Student: How does a small helical protein hold on to a surface crowded with arginines, where much of the rest is small side chains and exposed backbone? That is the problem posed by this site on the UPF0235 protein SLG_03290, from Alphaproteobacteria.

The target sequence is: MPVRRDGADLMLAVRLTPRAARERIGSTFADAHGQRWLQVSVTAPPDKGRANAALIALLARRLRLPQSSILLETGDTNRLKRLRLTGADPGAEESLRDIAGQERSTA

The starting minibinder, 85 residues long, is: SDKEFKEAKEDLEILKFGIKKYIKKHGDEKAKKLLKKVEKLIELIEKKDIGYSEMMTLYFNAIEEFNDIDPKGEMKEIEKELKKQ

The two are predicted to dock like this:
Amino acid sequence: MPVRRDGADLMLAVRLTPRAARERIGSTFADAHGQRWLQVSVTAPPDKGRANAALIALLARRLRLPQSSILLETGDTNRLKRLRLTGADPGAEESLRDIAGQERSTA
Amino acid sequence: SDKEFKEAKEDLEILKFGIKKYIKKHGDEKAKKLLKKVEKLIELIEKKDIGYSEMMTLYFNAIEEFNDIDPKGEMKEIEKELKKQ
Repeated sequence: MPVRRDGADLMLAVRLTPRAARERIGSTFADAHGQRWLQVSVTAPPDKGRANAALIALLARRLRLPQSSILLETGDTNRLKRLRLTGADPGAEESLRDIAGQERSTA
Repeated sequence: SDKEFKEAKEDLEILKFGIKKYIKKHGDEKAKKLLKKVEKLIELIEKKDIGYSEMMTLYFNAIEEFNDIDPKGEMKEIEKELKKQ
């Protein structure tokens, strides 16, 4: 549920954790209101937009999207962020849904 | 899978070391409570008594909580030294 299609775009809810030991895209987090957030860590500090830039770069690499197509809509100074992935094709959507951990099977 | 559990445990061990140094320097009660949470999480991972989703949520929560306790990132330099080993 952290991913939603909006026409040609995808909307992504992210909980960003800066100053982590490694970059990681983890499972989802459910807040007190039932909203689900994709948990992402970056090693960058939170100041001067560095964590935001690292987040965008990480997502662009993982989804094979241009960084310019990933827009921070809300949460510039908040760990709970909403991103718009402009013109994300069905392949990028499928990849993102797999990454978001919609299916948690361990063989 | 097993690799992700192992990597999370490694990162939690580093975090635990940073929290202990913070406690030694500042005596912070929130940091002492966080240390117990981190030690418990490491134990659960070692016993394989925790699922992936819950482990990752607690892992991210622990990092966020320590960032709130040490907003200047004072202990990041200590974590860096630990990684040299």

Tutor: Take each candidate against the incumbent, the best design so far. All the structures and binding effects here are computed predictions, not measurements.

Student: What is the verdict on M56Q with I63L: tighter, looser or the same binding?

Tutor: Looser, by prediction. Both positions lie on binder helix 3. M56 rests against target R24, whereas glutamine only grazes that area. Leucine keeps I63's contact with target T17 but loses target A20, and binder E7 loses its salt bridge to target R24. Poorer packing is a plausible cause, though neither change is tested alone.

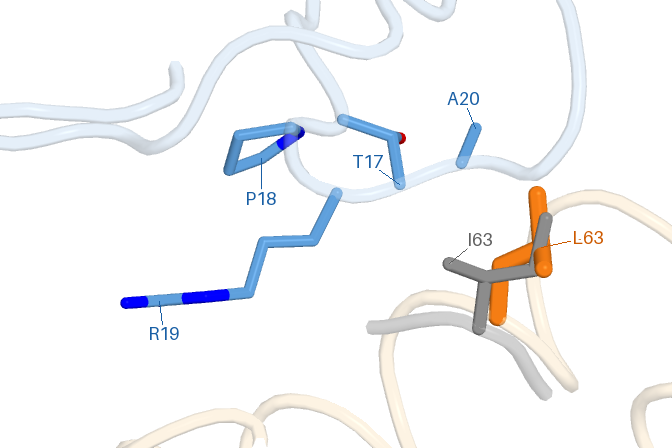
I63L is shown by target T17 and A20, with the old side chain gray, the new one orange and target residues blue. Each close-up shows one of several predicted models, with close polar atoms joined by dashes; some don't hold up in repeat predictions, and the text doesn't count them.

Student: Is E64M affinity-enhancing, affinity-reducing or neutral?

Tutor: Affinity-reducing, as modelled. E64, on helix 3, packs against and hydrogen-bonds to target T17, and forms a salt bridge with target R79. Methionine has similar reach but no charge. The candidate cannot be placed reliably on the target, so blaming the missing carboxylate is an inference.

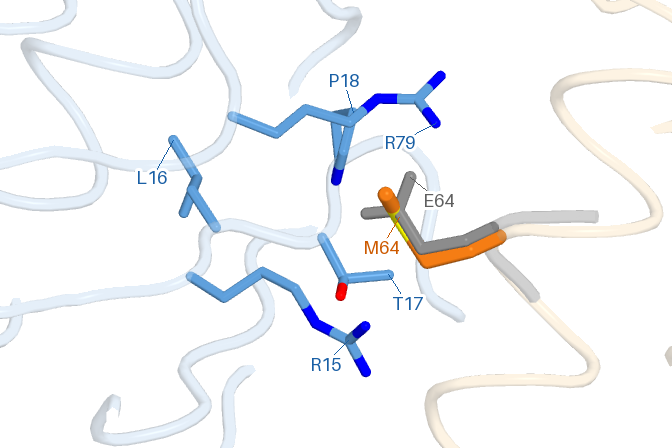
E64M is shown with target R15, T17 and R79.

Student: Would Y59D with E64F bind more weakly than the incumbent, or more strongly?

Tutor: More weakly, the prediction says. Y59 on helix 3 only brushes target R22 and R24, while phenylalanine at 64 removes the charge that pairs with target R79. No dependable bound structure emerges, so the new contacts are unknown.

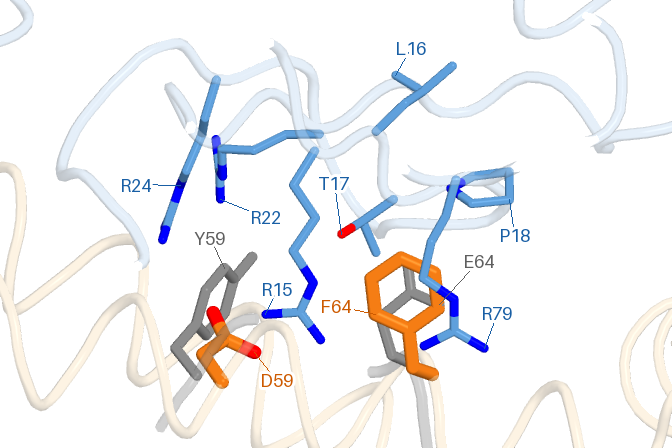
E64F and Y59D are shown with target T17, R22, R24 and R79.

Student: Evaluate the effect of I63K on affinity.

Tutor: Predicted affinity decreases, and the starting design remains the incumbent. I63 lies against target T17 and A20. Lysine would bring positive charge to a small packing patch among arginines, which may be unfavorable, but the modelled placement is too uncertain to confirm that.

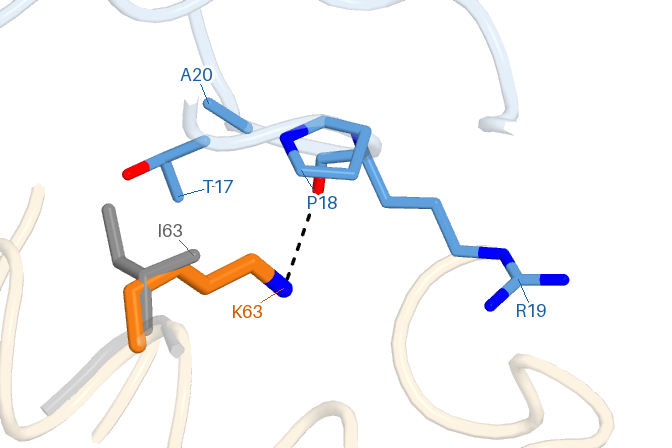
I63K is shown with target T17, P18, R19 and A20.

Student: What do D70N, G73F and M75W together do to affinity?

Tutor: They raise predicted affinity greatly, and all three carry forward. M75 on helix 4 has no stable contact, but tryptophan packs against target A20 and A21 and hydrogen-bonds to the backbone of target R19. Its broad ring and NH donor seem suited to a loop whose small side chains leave backbone accessible.

In the binder's own loop, G73 and D70 only skim target R19. F73 now bonds to it through the binder backbone, while N70 makes no lasting contact. Binder N67 also gains a bond to the backbone of target R19, although binder E10 loses its salt bridge to target R22. The credit belongs to the set.

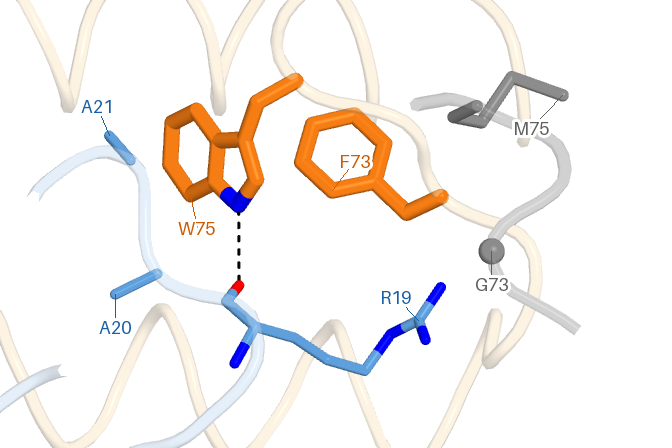
M75W and G73F are shown by target R19, A20 and A21, with the old binder laid onto the new pose.

Student: How does F5Y with S53D change affinity?

Tutor: It is predicted to raise it, and both changes join the incumbent. On helix 3, S53 hardly reaches target S27 and E103, whereas aspartate forms a salt bridge with target R36. Binder M56 also gains packing against target S27. Position 5, on helix 1, goes from grazing target T106 to no steady contact. The new charge pair is the likelier explanation, though it is not isolated.

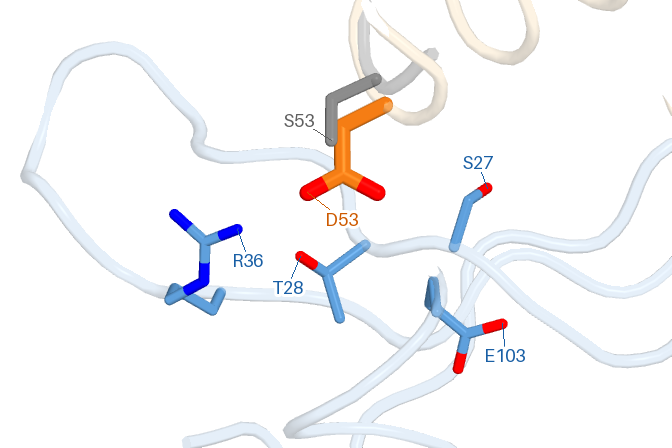
S53D is shown with target S27, T28, R36 and E103.

Student: And the verdict on M56F: tighter, looser or the same?

Tutor: Tighter in the prediction, so F56 is kept. Both side chains pack against target R24 and S27, but a rigid, flat ring may seat the helix better. Binder D53 gains hydrogen bonds to target T28, including its backbone, and binder E4 gains a salt bridge to target R24. In exchange, binder F60 loses contact with target R24, and binder I63 with target A20.

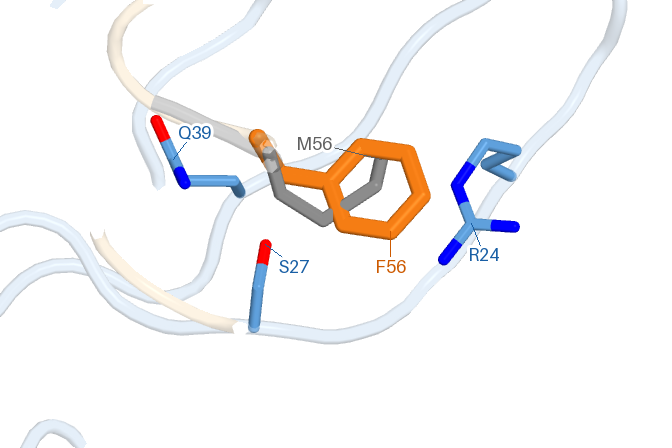
M56F is shown with target R24, S27 and Q39.

Student: How would you classify D53N with N67I: enhancing, reducing or neutral?

Tutor: Neutral for computed affinity, so the incumbent stays. N53 loses the salt bridge to target R36 but preserves the hydrogen bonds to target T28. On the same helix, I67 still packs against target R19 but gives up N67's hydrogen bonds to target P18 and R19. Binder I63 also comes away from target T17. The contacts do not explain why these losses cost so little.

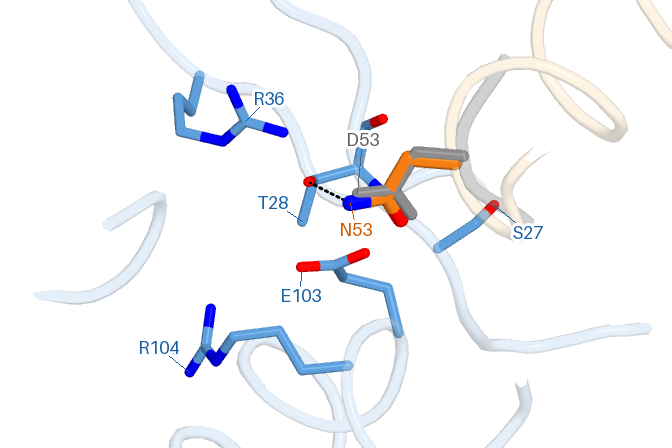
D53N is shown with target S27, T28, R36 and E103.

Student: Would a candidate with Y52M, F56N and E64N bind more weakly or more strongly?

Tutor: Far more weakly, as modelled. Y52 on helix 3 hydrogen-bonds to target R24 and packs against target S27 and E103, while methionine makes only glancing contact. N56 trades the ring's packing for a hydrogen bond to target R24. N64 hydrogen-bonds to target T17 and R79, but lacks the salt bridges that E64 now makes with target R15 and R79. New salt bridges from binder E7 and E10 to target R22 apparently cannot compensate.

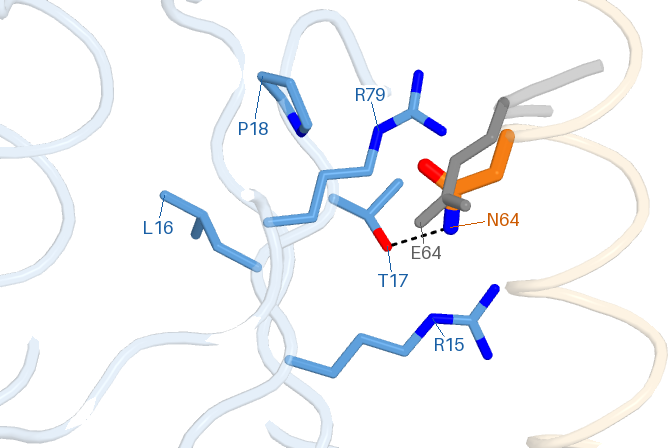
E64N is shown with target R15, T17 and R79.

Student: Evaluate E4Q, F56Y and W75L together.

Tutor: Computed affinity decreases sharply. Q4 on helix 1 loses the salt bridge to target R24, while Y56 keeps the same packing partners as phenylalanine. L75 still covers target A20 and A21, but its side chain has no donor for the backbone of target R19, and binder N67 loses its bond there too. A looser hold on that loop may contribute, though the three effects cannot be separated.

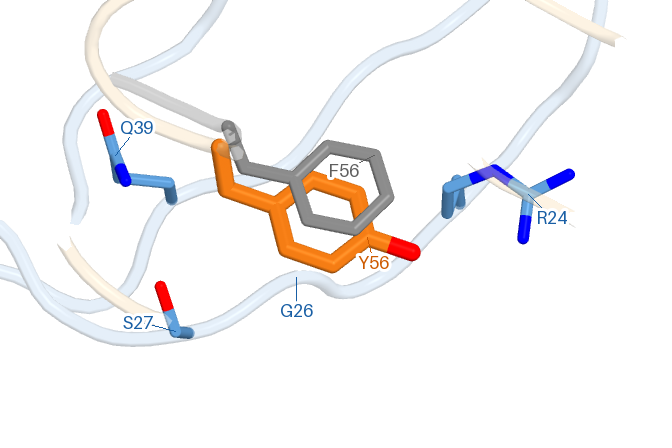
F56Y is shown with target R24, G26, S27 and Q39.

Student: What does D53N with F56M do to affinity?

Tutor: It lowers predicted affinity greatly. M56 still meets target R24 and S27, but N53 loses both the salt bridge to target R36 and the bonds to target T28. Binder E4 also parts from target R24. Since N53 keeps those hydrogen bonds in the earlier candidate with F56, the ring may help hold position 53 in place.

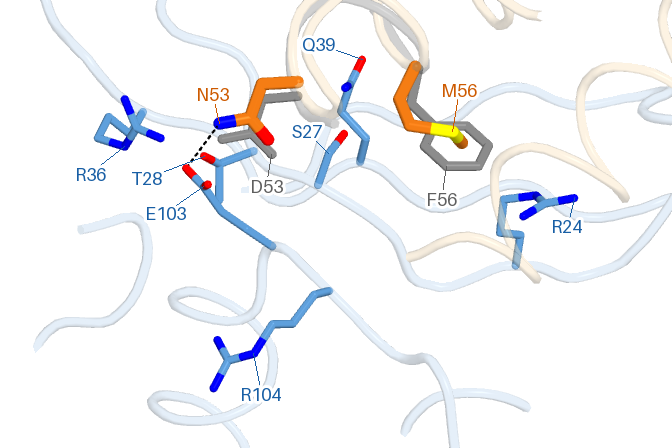
D53N and F56M are shown with target R24, S27, T28 and R36.

Student: How do E7F, D11S and E64D change affinity?

Tutor: They are expected to lower it a great deal. On helix 1, E7 lies against target R22, while D11 forms a salt bridge with that arginine and packs against target A21. The changes remove both charges and shorten the acid at 64, which may then struggle to reach target R15 and R79. That remains conjecture, because the candidate has no trustworthy bound arrangement.

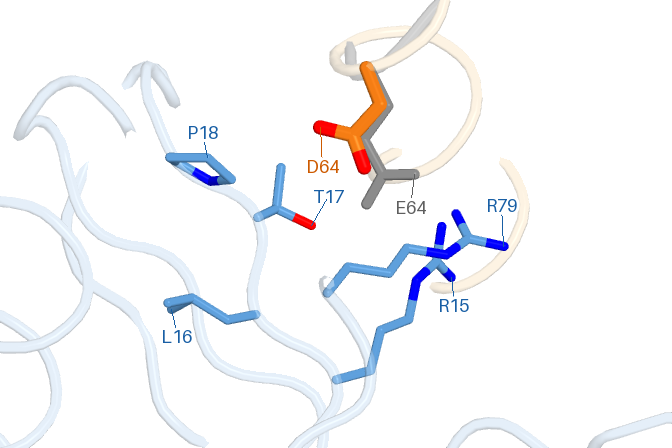
E64D is shown by target R15, T17 and R79, with the candidate laid onto the earlier design's pose.

Student: Give a verdict on D11V with F60Q: tighter, looser or the same?

Tutor: Much looser, by prediction. V11 touches target A21 and R22 but cannot form the salt bridge. On helix 3, F60 spans target T17, Q39 and S41; glutamine adds a hydrogen bond to the threonine but no longer reaches the serine. The lost charge pair, the lost aromatic surface or both could be responsible.

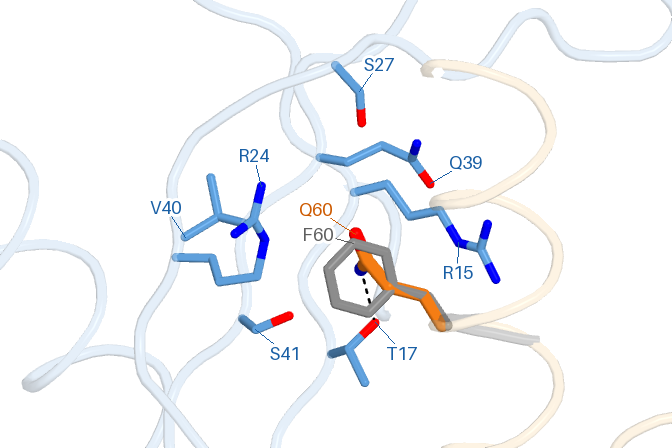
F60Q is shown with target T17, Q39 and S41.

Student: Is E4Y enhancing, reducing or neutral?

Tutor: Neutral for predicted affinity, so E4 stays. Tyrosine gives up the salt bridge to target R24 and only brushes it, along with target Q102 and A107. That bridge therefore looks dispensable, which suggests that its loss alone does not explain the earlier candidate containing E4Q.

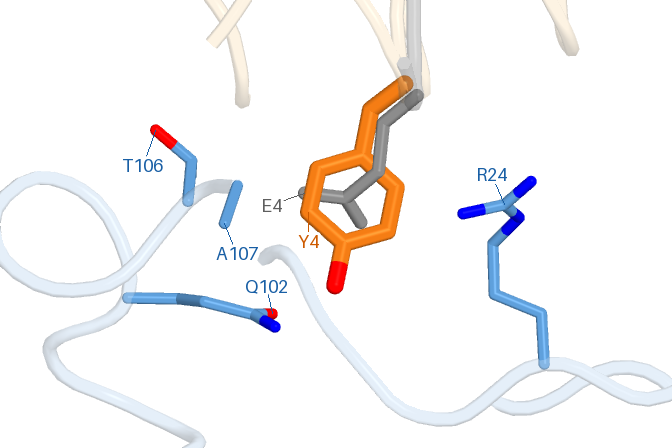
E4Y is shown with target R24, Q102 and A107.

Student: Would E64L bind more weakly than the incumbent, or more strongly?

Tutor: Far more weakly, according to the prediction. Leucine preserves packing against target T17 and R79, but loses the hydrogen bond to the threonine and the salt bridges to target R15 and R79. Further along the helix, binder D53 detaches from target T28. This single change is the clearest sign that position 64 needs glutamate's polar chemistry as well as its bulk.

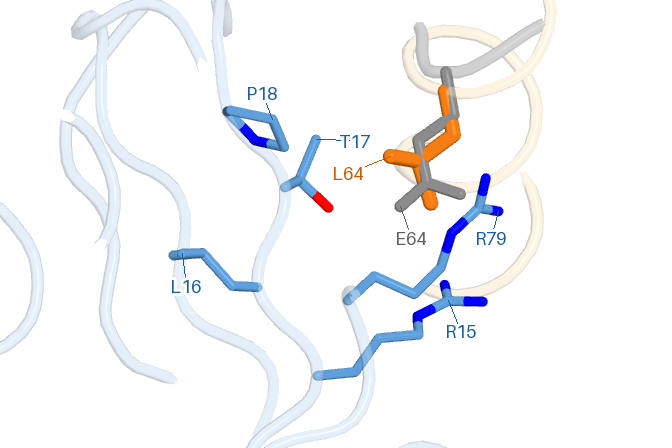
E64L is shown with target R15, T17 and R79.

Student: Evaluate the effect of T57S with W75Y.

Tutor: Modelled affinity decreases steeply. T57 on helix 3 packs against target F29 and hydrogen-bonds to target Q39, whereas serine, lacking the methyl group, only grazes the glutamine. Y75 covers target A20 and A21 but misses the backbone bond to target R19, perhaps because its donor sits differently from tryptophan's. Binder D53 again loses target T28. Either change could carry the cost.

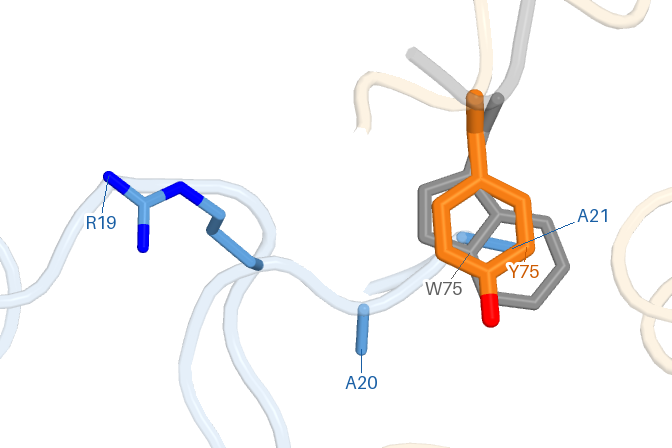
W75Y is shown with target R19, A20 and A21.

Student: Which design is best overall?

Tutor: The one carrying F5Y, S53D, M56F, D70N, G73F and M75W. It is predicted to bind far better than the start, with a confidently modelled interface.

Its sequence is: SDKEYKEAKEDLEILKFGIKKYIKKHGDEKAKKLLKKVEKLIELIEKKDIGYDEMFTLYFNAIEEFNDINPKFEWKEIEKELKKQ

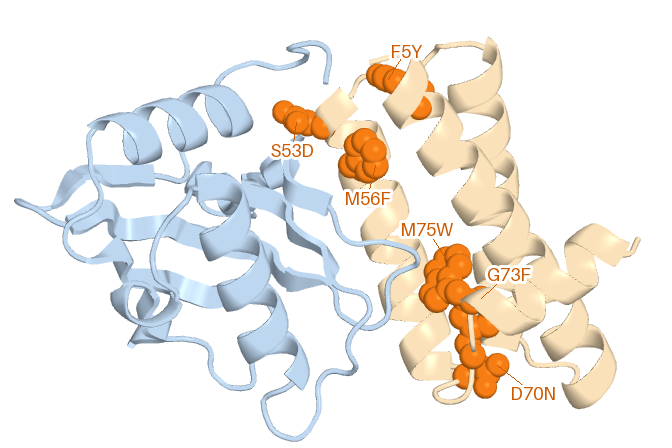
The whole final complex is shown with the target pale blue, the binder pale orange and the side chains that differ from the start as orange spheres.

Student: So what does this target want from a binder?

Tutor: The predictions favor acids that reach its arginines and aromatic rings that cover the surface between them. Binder helix 3 carries most of the interface. Single changes support glutamate at 64, facing target R15, T17 and R79, and phenylalanine at 56, against target R24 and S27. They also favor isoleucine over lysine at 63.

Grouped changes point, less directly, to tryptophan at 75 for both packing and backbone bonding along target R19 to A21, and to aspartate at 53 by target T28 and R36. They also favor keeping the binder's aromatic Y52 and F60, its branched, hydrogen-bonding T57 and its acidic D11. Binder positions 4 and 67 appear more tolerant.

The predictions argue against removing the charge at 64, adding positive charge at 63, or replacing the interface rings with smaller, flexible side chains, even ones that touch the same target residues.